A phenylalanine on a loop of the target, a saurian phospholipase A2, touches both helices of the 68-residue minibinder examined here. The site around it combines leucines and aromatic rings with a few polar side chains, including an arginine.

Target sequence: MNSLLAFAVLIAWALSPAHGSLWDLQKMITKVTGKNALLHYSFYGCYCGFGGRGQPKDATDRCCQLHDACYNSLLRHHCNASVQSYRYDWSSSSPSCRKGSWCSQLSCECDRSLALCLKRSIGSYRRRLQFYPKHWCR

Starting binder: SNMSPKEKKLLAKYELERPIFNALIAQLEEKKAKNGSPDVLDQLEMAKKSKGYAKIDYLRKLEAIRNQ

The two are predicted to dock like this:
């Protein structure tokens, strides 16, 4: 059942403007940091991107660790932030989450916290960790 | 097919990562064609190496599961 076509469709669906918090997240991080989020944070360290285990490698990786915990907290309360759409405005060069359902607001807040954390940590970003093999994380 | 639950979980993880590697490599190759700066070349090399290592790791773990 997990064909490459089905997987590619799920990725495209999650990245479309009409679907999914991951599209909103990618756009928010890119706008806040000025860096292409998919290129710079999809495989960074042990926690940025998919999966997470072991000791976070640095400040950037700790931002992603906290974000994973944020999403897990919402999921425990029946809010799947990875597919939850939300809206936000720009205010004083930072994102401001709009009112909405409990799940949409909190999903936005998880993503906002990540984007701002990544911006604060951008000075210690290490290219050696950009494409870090996750099985090295212990 | 004849895959165990462990093998299915391992395959699912690998199949999640592989298309993203491919998309990023394609973006970097496009950037290289326009302007092959040292930074773009280094990022492309790292992405290709990491993709290759993920495949090798998948195959090694698959072999280990099947030899249990």
């Amino acid at each position: 059942m997990n064909s490459l076509l089905a997987f590619a469709v799920l990725i495209a669906w999650a990245l479309s403007p009409a679907h999914g918090s991951l599209w909103d997240l990618q756009k928010m991080i890119t706008k806040v940091t000025g860096k292409n989020a998919l290129l710079h944070y999809s495989f960074y360290g042990c926690y940025c991107g998919f999966g997470g285990r072991g000791q976070p490698k640095d400040a950037t990786d700790r931002c992603c660790q906290l974000h994973d915990a944020c999403y897990n907290s919402l999921l425990r309360h029946h809010c799947n932030a990875s597919v939850q759409s939300y809206r936000y405005d720009w205010s004083s060069s930072s994102p401001s989450c709009r009112k909405g359902s409990w799940c949409s607001q909190l999903s936005c807040e998880c993503d906002r916290s990540l984007a701002l954390c990544l911006k604060r940590s951008i000075g210690s970003y290490r290219r050696r960790l950009q494409f870090y093999p996750k099985h090295w994380c212990r | 097919s004849n895959m165990s639950p462990k093998e299915k979980k391992l395959l699912a993880k690998y199949e999640l990562e592989r298309p993203i590697f491919n998309a990023l490599i394609a973006q970097l190759e496009e950037k290289k064609a326009k302007n092959g700066s040292p930074d773009v070349l280094d990022q492309l090399e790292m992405a290709k190496k990491s993709k290759g290592y993920a495949k090798i790791d998948y195959l090694r773990k698959l072999e280990a599961i099947r030899n249990q």

That phenylalanine is target F131. Binder helix 1 also faces target L38, L39, F43 and F50, while helix 2 follows the target from R127 to W136. Every structure, gain, loss and neutral result here is estimated by computation, not measured. Each mutant is compared with the parent sequence, the best design so far, and only improvements are carried forward.

## Position 42

What does D42A do in binder helix 2? It is expected to hurt. D42 forms a salt bridge with target R127, which alanine cannot replace, and the mutant has no reliably predicted pose. The charge pair probably helps hold this helix in place.

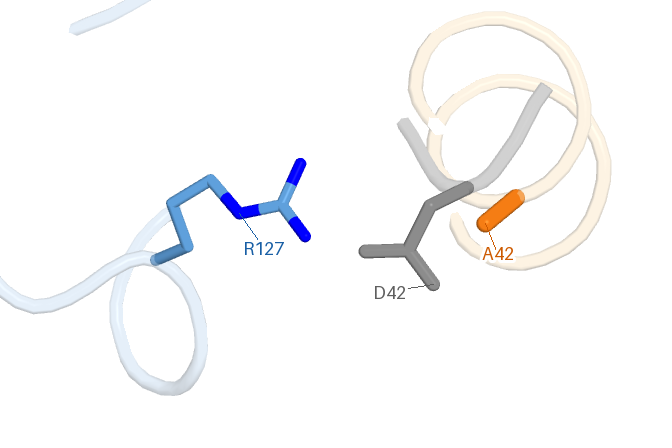
D42A is overlaid on the parent pose, with the old side chain gray, the new one orange and target R127 blue. Only one of the repeated predictions is pictured each time, with dashes for its possible hydrogen bonds; some don't hold up in repeat predictions, and the text doesn't count them.

## Position 16

How does L16Y fare in helix 1? Little change is expected. Tyrosine rests against target F50 as leucine did, but the binder shifts. Among other changes, its Q27 gains a hydrogen bond to target N36 while its S50 loses one to the target F131 backbone, so gains and losses may cancel.

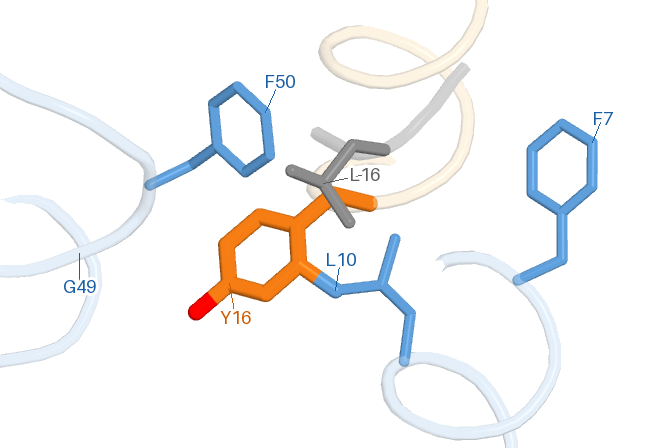
L16Y is shown with target F7, L10, G49 and F50.

## Position 28

What follows from L28W in helix 1? This substitution is expected to hurt. L28 lies against target L39, and with tryptophan no dependable complex emerges. The double ring may be too bulky for a contact between two leucines.

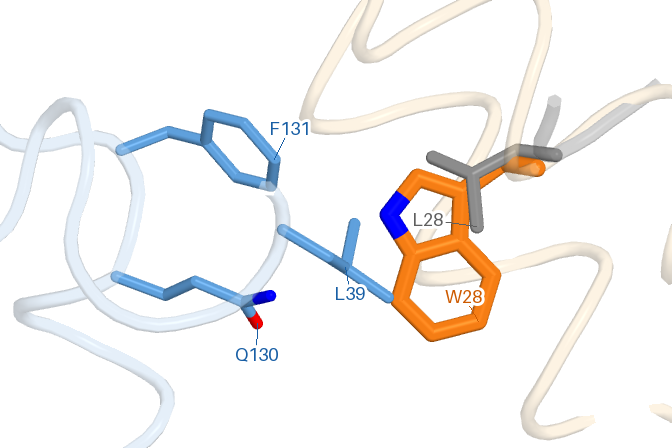
L28W is overlaid on the parent pose beside target L39, Q130 and F131.

## Position 24

How does helix 1 respond to L24Y? The tyrosine is expected to hurt. L24 sits among target L38, L39, F43 and F131, and the mutant's placement is uncertain. This hydrophobic cluster probably lacks room for a ring tipped with a hydroxyl.

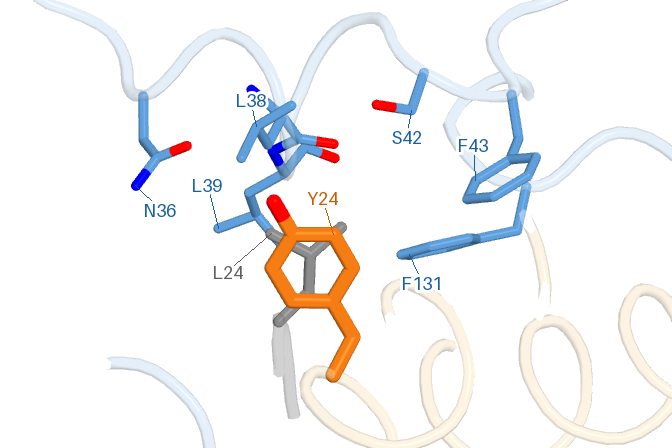
L24Y appears among target L38, L39, F43 and F131.

## Positions 16 and 43

What happens when L16Q in helix 1 joins Q43M in helix 2? Together they are expected to hurt. In the parent sequence, L16 touches target F50 and Q43 hydrogen-bonds to target Q130; the mutant has no clear pose. Glutamine is less hydrophobic than leucine and methionine is poor at hydrogen bonding, so either substitution could be responsible.

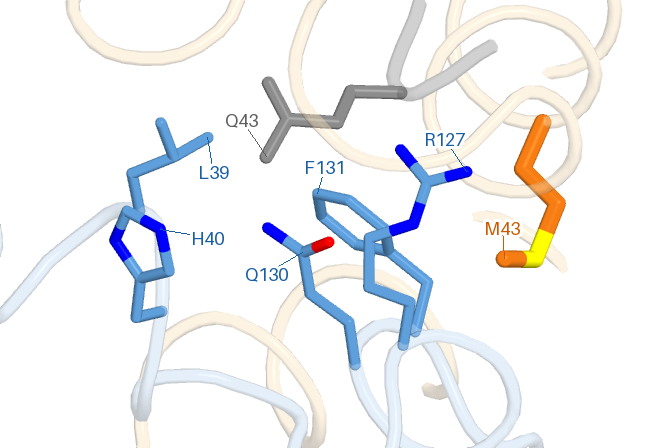
Q43M is overlaid on the parent pose near target L39, R127, Q130 and F131.

## Position 18

Does R18H in helix 1 make a difference? It is expected to be neutral. Neither side chain keeps a steady hold on the target, which may explain the tolerance. New contacts elsewhere, binder E17 with target F50 and binder L28 with target F131, bring no evident benefit.

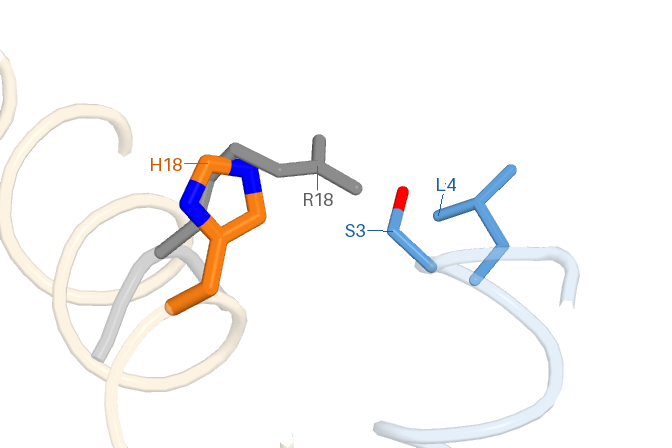
R18H is drawn with target S3 and L4.

## Position 21

What is the effect of F21I in helix 1? Isoleucine here is expected to hurt. F21 meets target F43, whereas the mutant cannot be placed with confidence. Both side chains are hydrophobic, so the ring's reach or flat shape seems to matter.

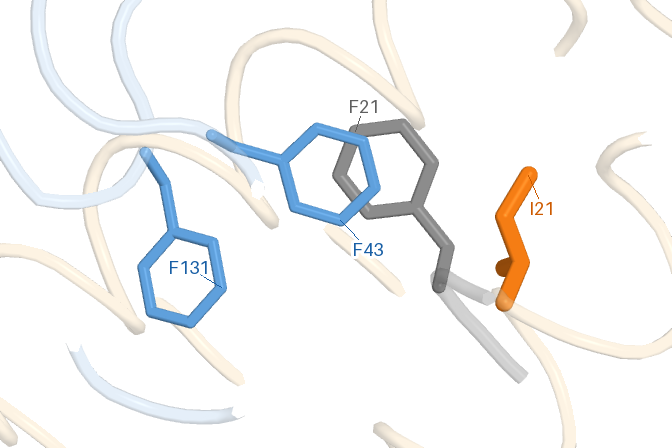
F21I is overlaid on the parent pose beside target F43 and F131.

## Position 46

What does M46R bring to helix 2? It is expected to help, and it enters the parent sequence. Methionine only grazes target R127, Q130 and F131, but arginine hydrogen-bonds to the R127 backbone and to Q130. These bonds apparently outweigh the cost of bringing two positive charges close together. Binder E17 also gains contact with target F50.

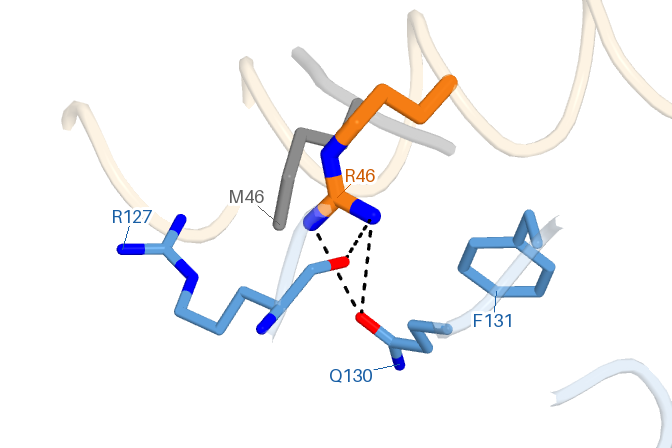
M46R is shown with target R127, Q130 and F131.

## Positions 20 and 46

How do I20M and R46M fare together? The pair is expected to hurt. I20, in helix 1, touches target F43 and F50, and the mutant has no trustworthy pose. Reverting position 46 gives up the arginine's hydrogen bonds, which could account for the decline, so the effect of I20M alone is unknown.

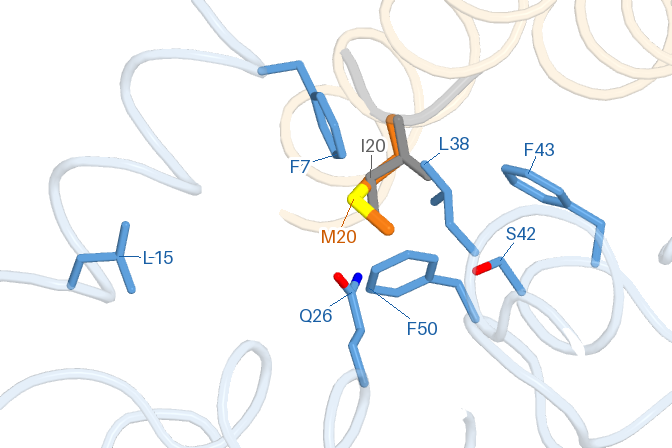
I20M appears with target L38, S42, F43 and F50.

## Position 24 again

What comes of L24A in helix 1? It is expected to help greatly and is carried forward. Leucine presses on target L38, L39 and F43, which alanine scarcely reaches. However, binder Q27 now meets target L38, and binder R46 meets target F131. A small side chain may let both helices settle more snugly, an interpretation that also fits the setback with tyrosine.

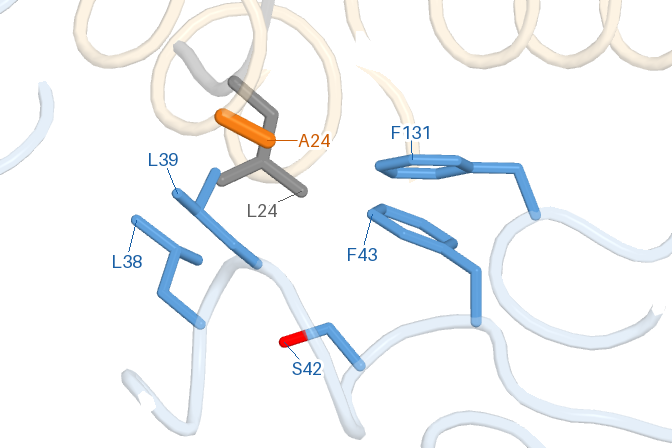
L24A is drawn among target L38, L39, S42, F43 and F131.

## Position 50

How does S50K affect helix 2? This mutant is expected to hurt binding badly. Serine lies against target F131 and hydrogen-bonds to its backbone; with lysine, the arrangement of the complex is unresolved. A long, charged side chain probably cannot fit where a short hydroxyl approaches the main chain.

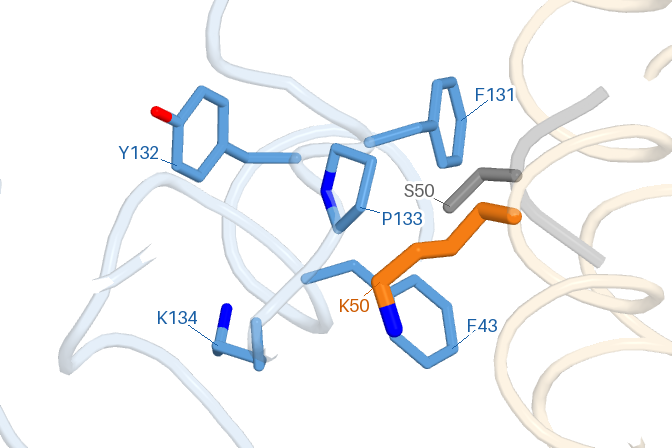
S50K is shown near target F131, Y132, P133 and K134.

## Positions 19 and 20

What do P19A and I20Y do in helix 1? The combination is expected to help, and both join the parent sequence. Position 19 has no lasting target contact before or after. I20 touches target W13, F43 and F50, while Y20 touches L38, F43 and F50, and binder A24 now rests on target L38. Tyrosine may fill this patch better, and alanine may steady the helix, but neither substitution is tested alone.

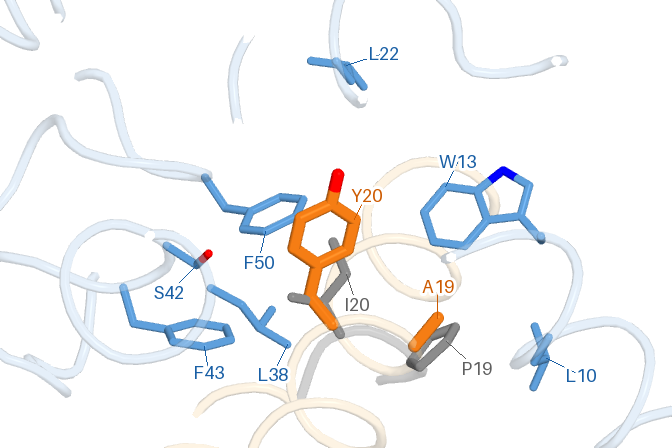
I20Y and P19A appear with target W13, L38, F43 and F50.

## Position 27

Where does Q27L in helix 1 lead? It is expected to neither help nor hurt, so Q27 stays. Glutamine hydrogen-bonds to target N36 and touches target L38, whereas leucine leans on target L39. The new hydrophobic contact may roughly repay what is lost.

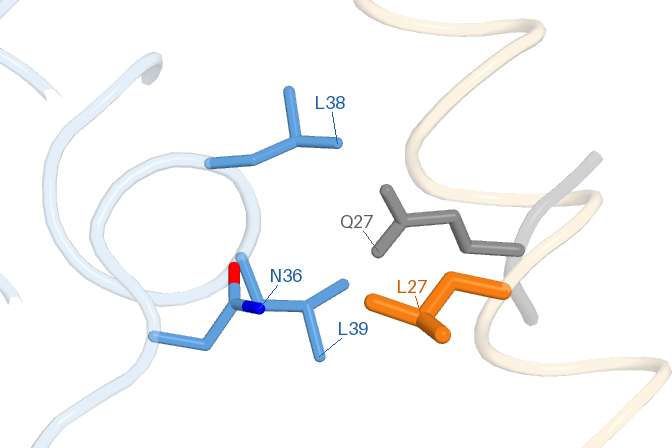
Q27L is drawn beside target N36, L38 and L39.

## Positions 20 and 43

What if Y20F in helix 1 accompanies Q43I in helix 2? They are expected to hurt severely. Y20 contacts target L38, F43 and F50, and Q43 hydrogen-bonds to target Q130, but no convincing pose is found for the mutant. Both mutants that replace Q43 do worse, which suggests its bond matters, although neither isolates it and the missing tyrosine hydroxyl could contribute.

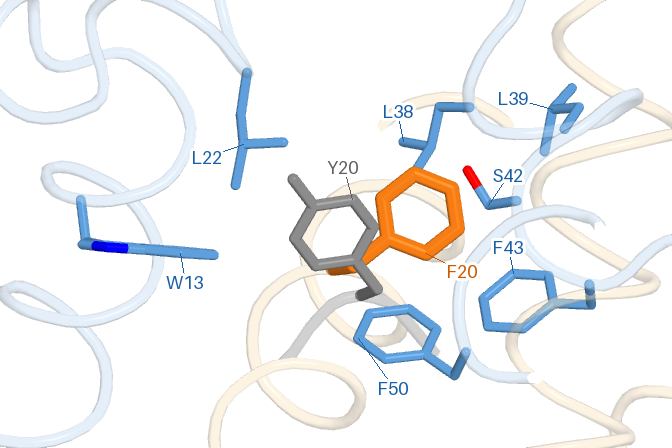
Y20F is overlaid on the parent pose among target L38, S42, F43 and F50.

## Position 16 again

How does L16K play out in helix 1? The expected effect is neutral, and L16 remains. Lysine keeps the contact with target F50, probably because its hydrocarbon stem can stand in for leucine while its charge points toward water.

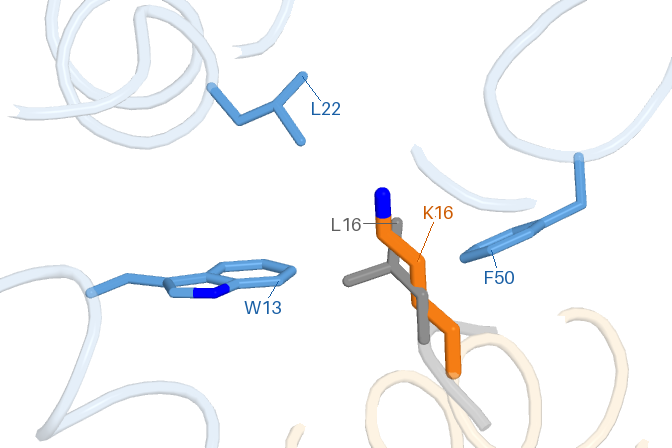
L16K is shown with target W13, L22 and F50.

## Positions 24 and 60

What results from A24W in helix 1 with R60S in helix 2? This pairing is expected to hurt a great deal. A24 sits against target L38, R60 only brushes target H135, and the mutant lacks a reliable pose. Crowding by tryptophan would fit the other results at position 24, though a role for R60S cannot be excluded.

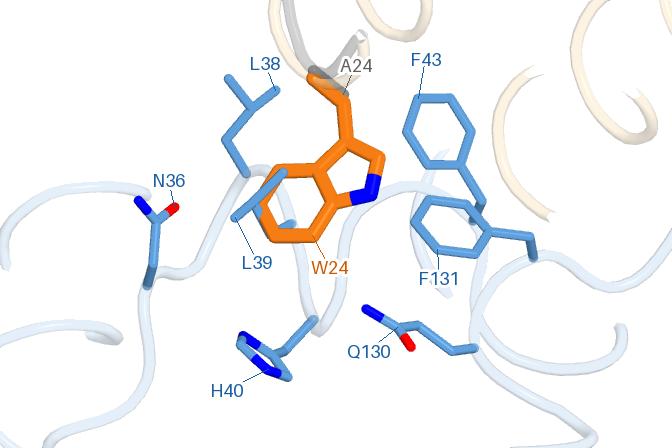
A24W is overlaid on the parent pose among target L38, L39, F43 and F131.

## Position 28 again

What does L28K do in helix 1? Lysine is expected to hurt sharply here. L28 contacts target L39, and the mutant's position on the target is in doubt. Taken with the tryptophan result, this suggests a need for a hydrophobic side chain of moderate size.

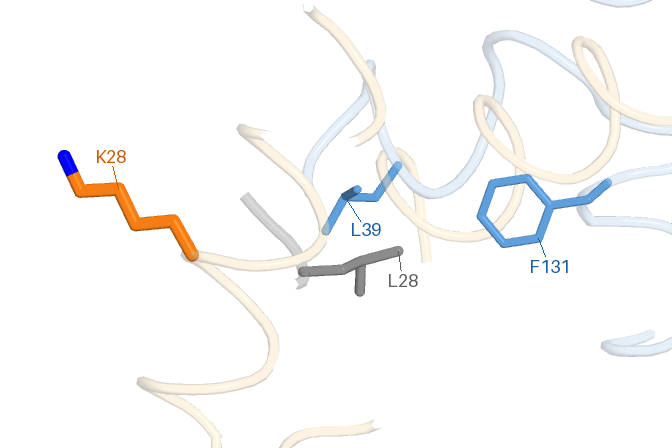
L28K is overlaid on the parent pose beside target L39 and F131.

## What the target wants

The best design overall carries P19A, I20Y, L24A and M46R. It is predicted to be far better than the starting binder, and its interface is modelled with confidence.

Final binder: SNMSPKEKKLLAKYELERAYFNAAIAQLEEKKAKNGSPDVLDQLERAKKSKGYAKIDYLRKLEAIRNQ

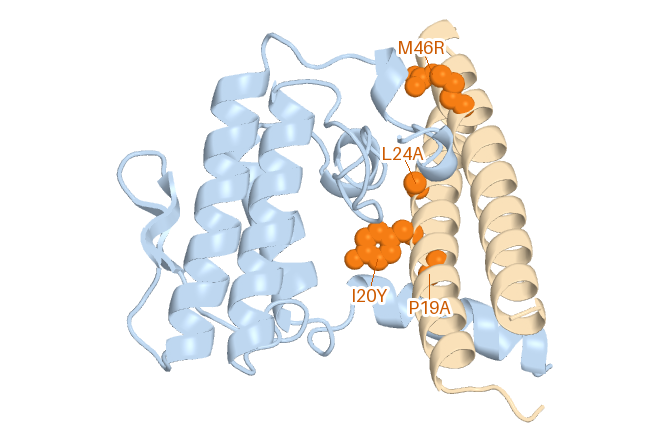
The final complex shows the target in pale blue and the binder in pale orange, with side chains that differ from the start as orange spheres.

On binder helix 1, the predictions favor a hydrophobic face shaped to target L38, L39, F43 and F50: an aromatic ring at 21, a small alanine at 24, leucine at 28, and tyrosine at 20 together with alanine at 19. Positions 16, 18 and 27 tolerate the single substitutions tried.

On helix 2, they favor well-placed polar groups: an acid at 42 for target R127, arginine at 46 for the R127 backbone and Q130, a short serine at 50 for the F131 backbone, and probably glutamine at 43. Binder D39, A47, Y53 and D57 also contact the target but are untested.

The predictions argue against bulk at binder position 24, tryptophan or lysine at 28, lysine at 50, and losing the ring at 21 or the charge at 42.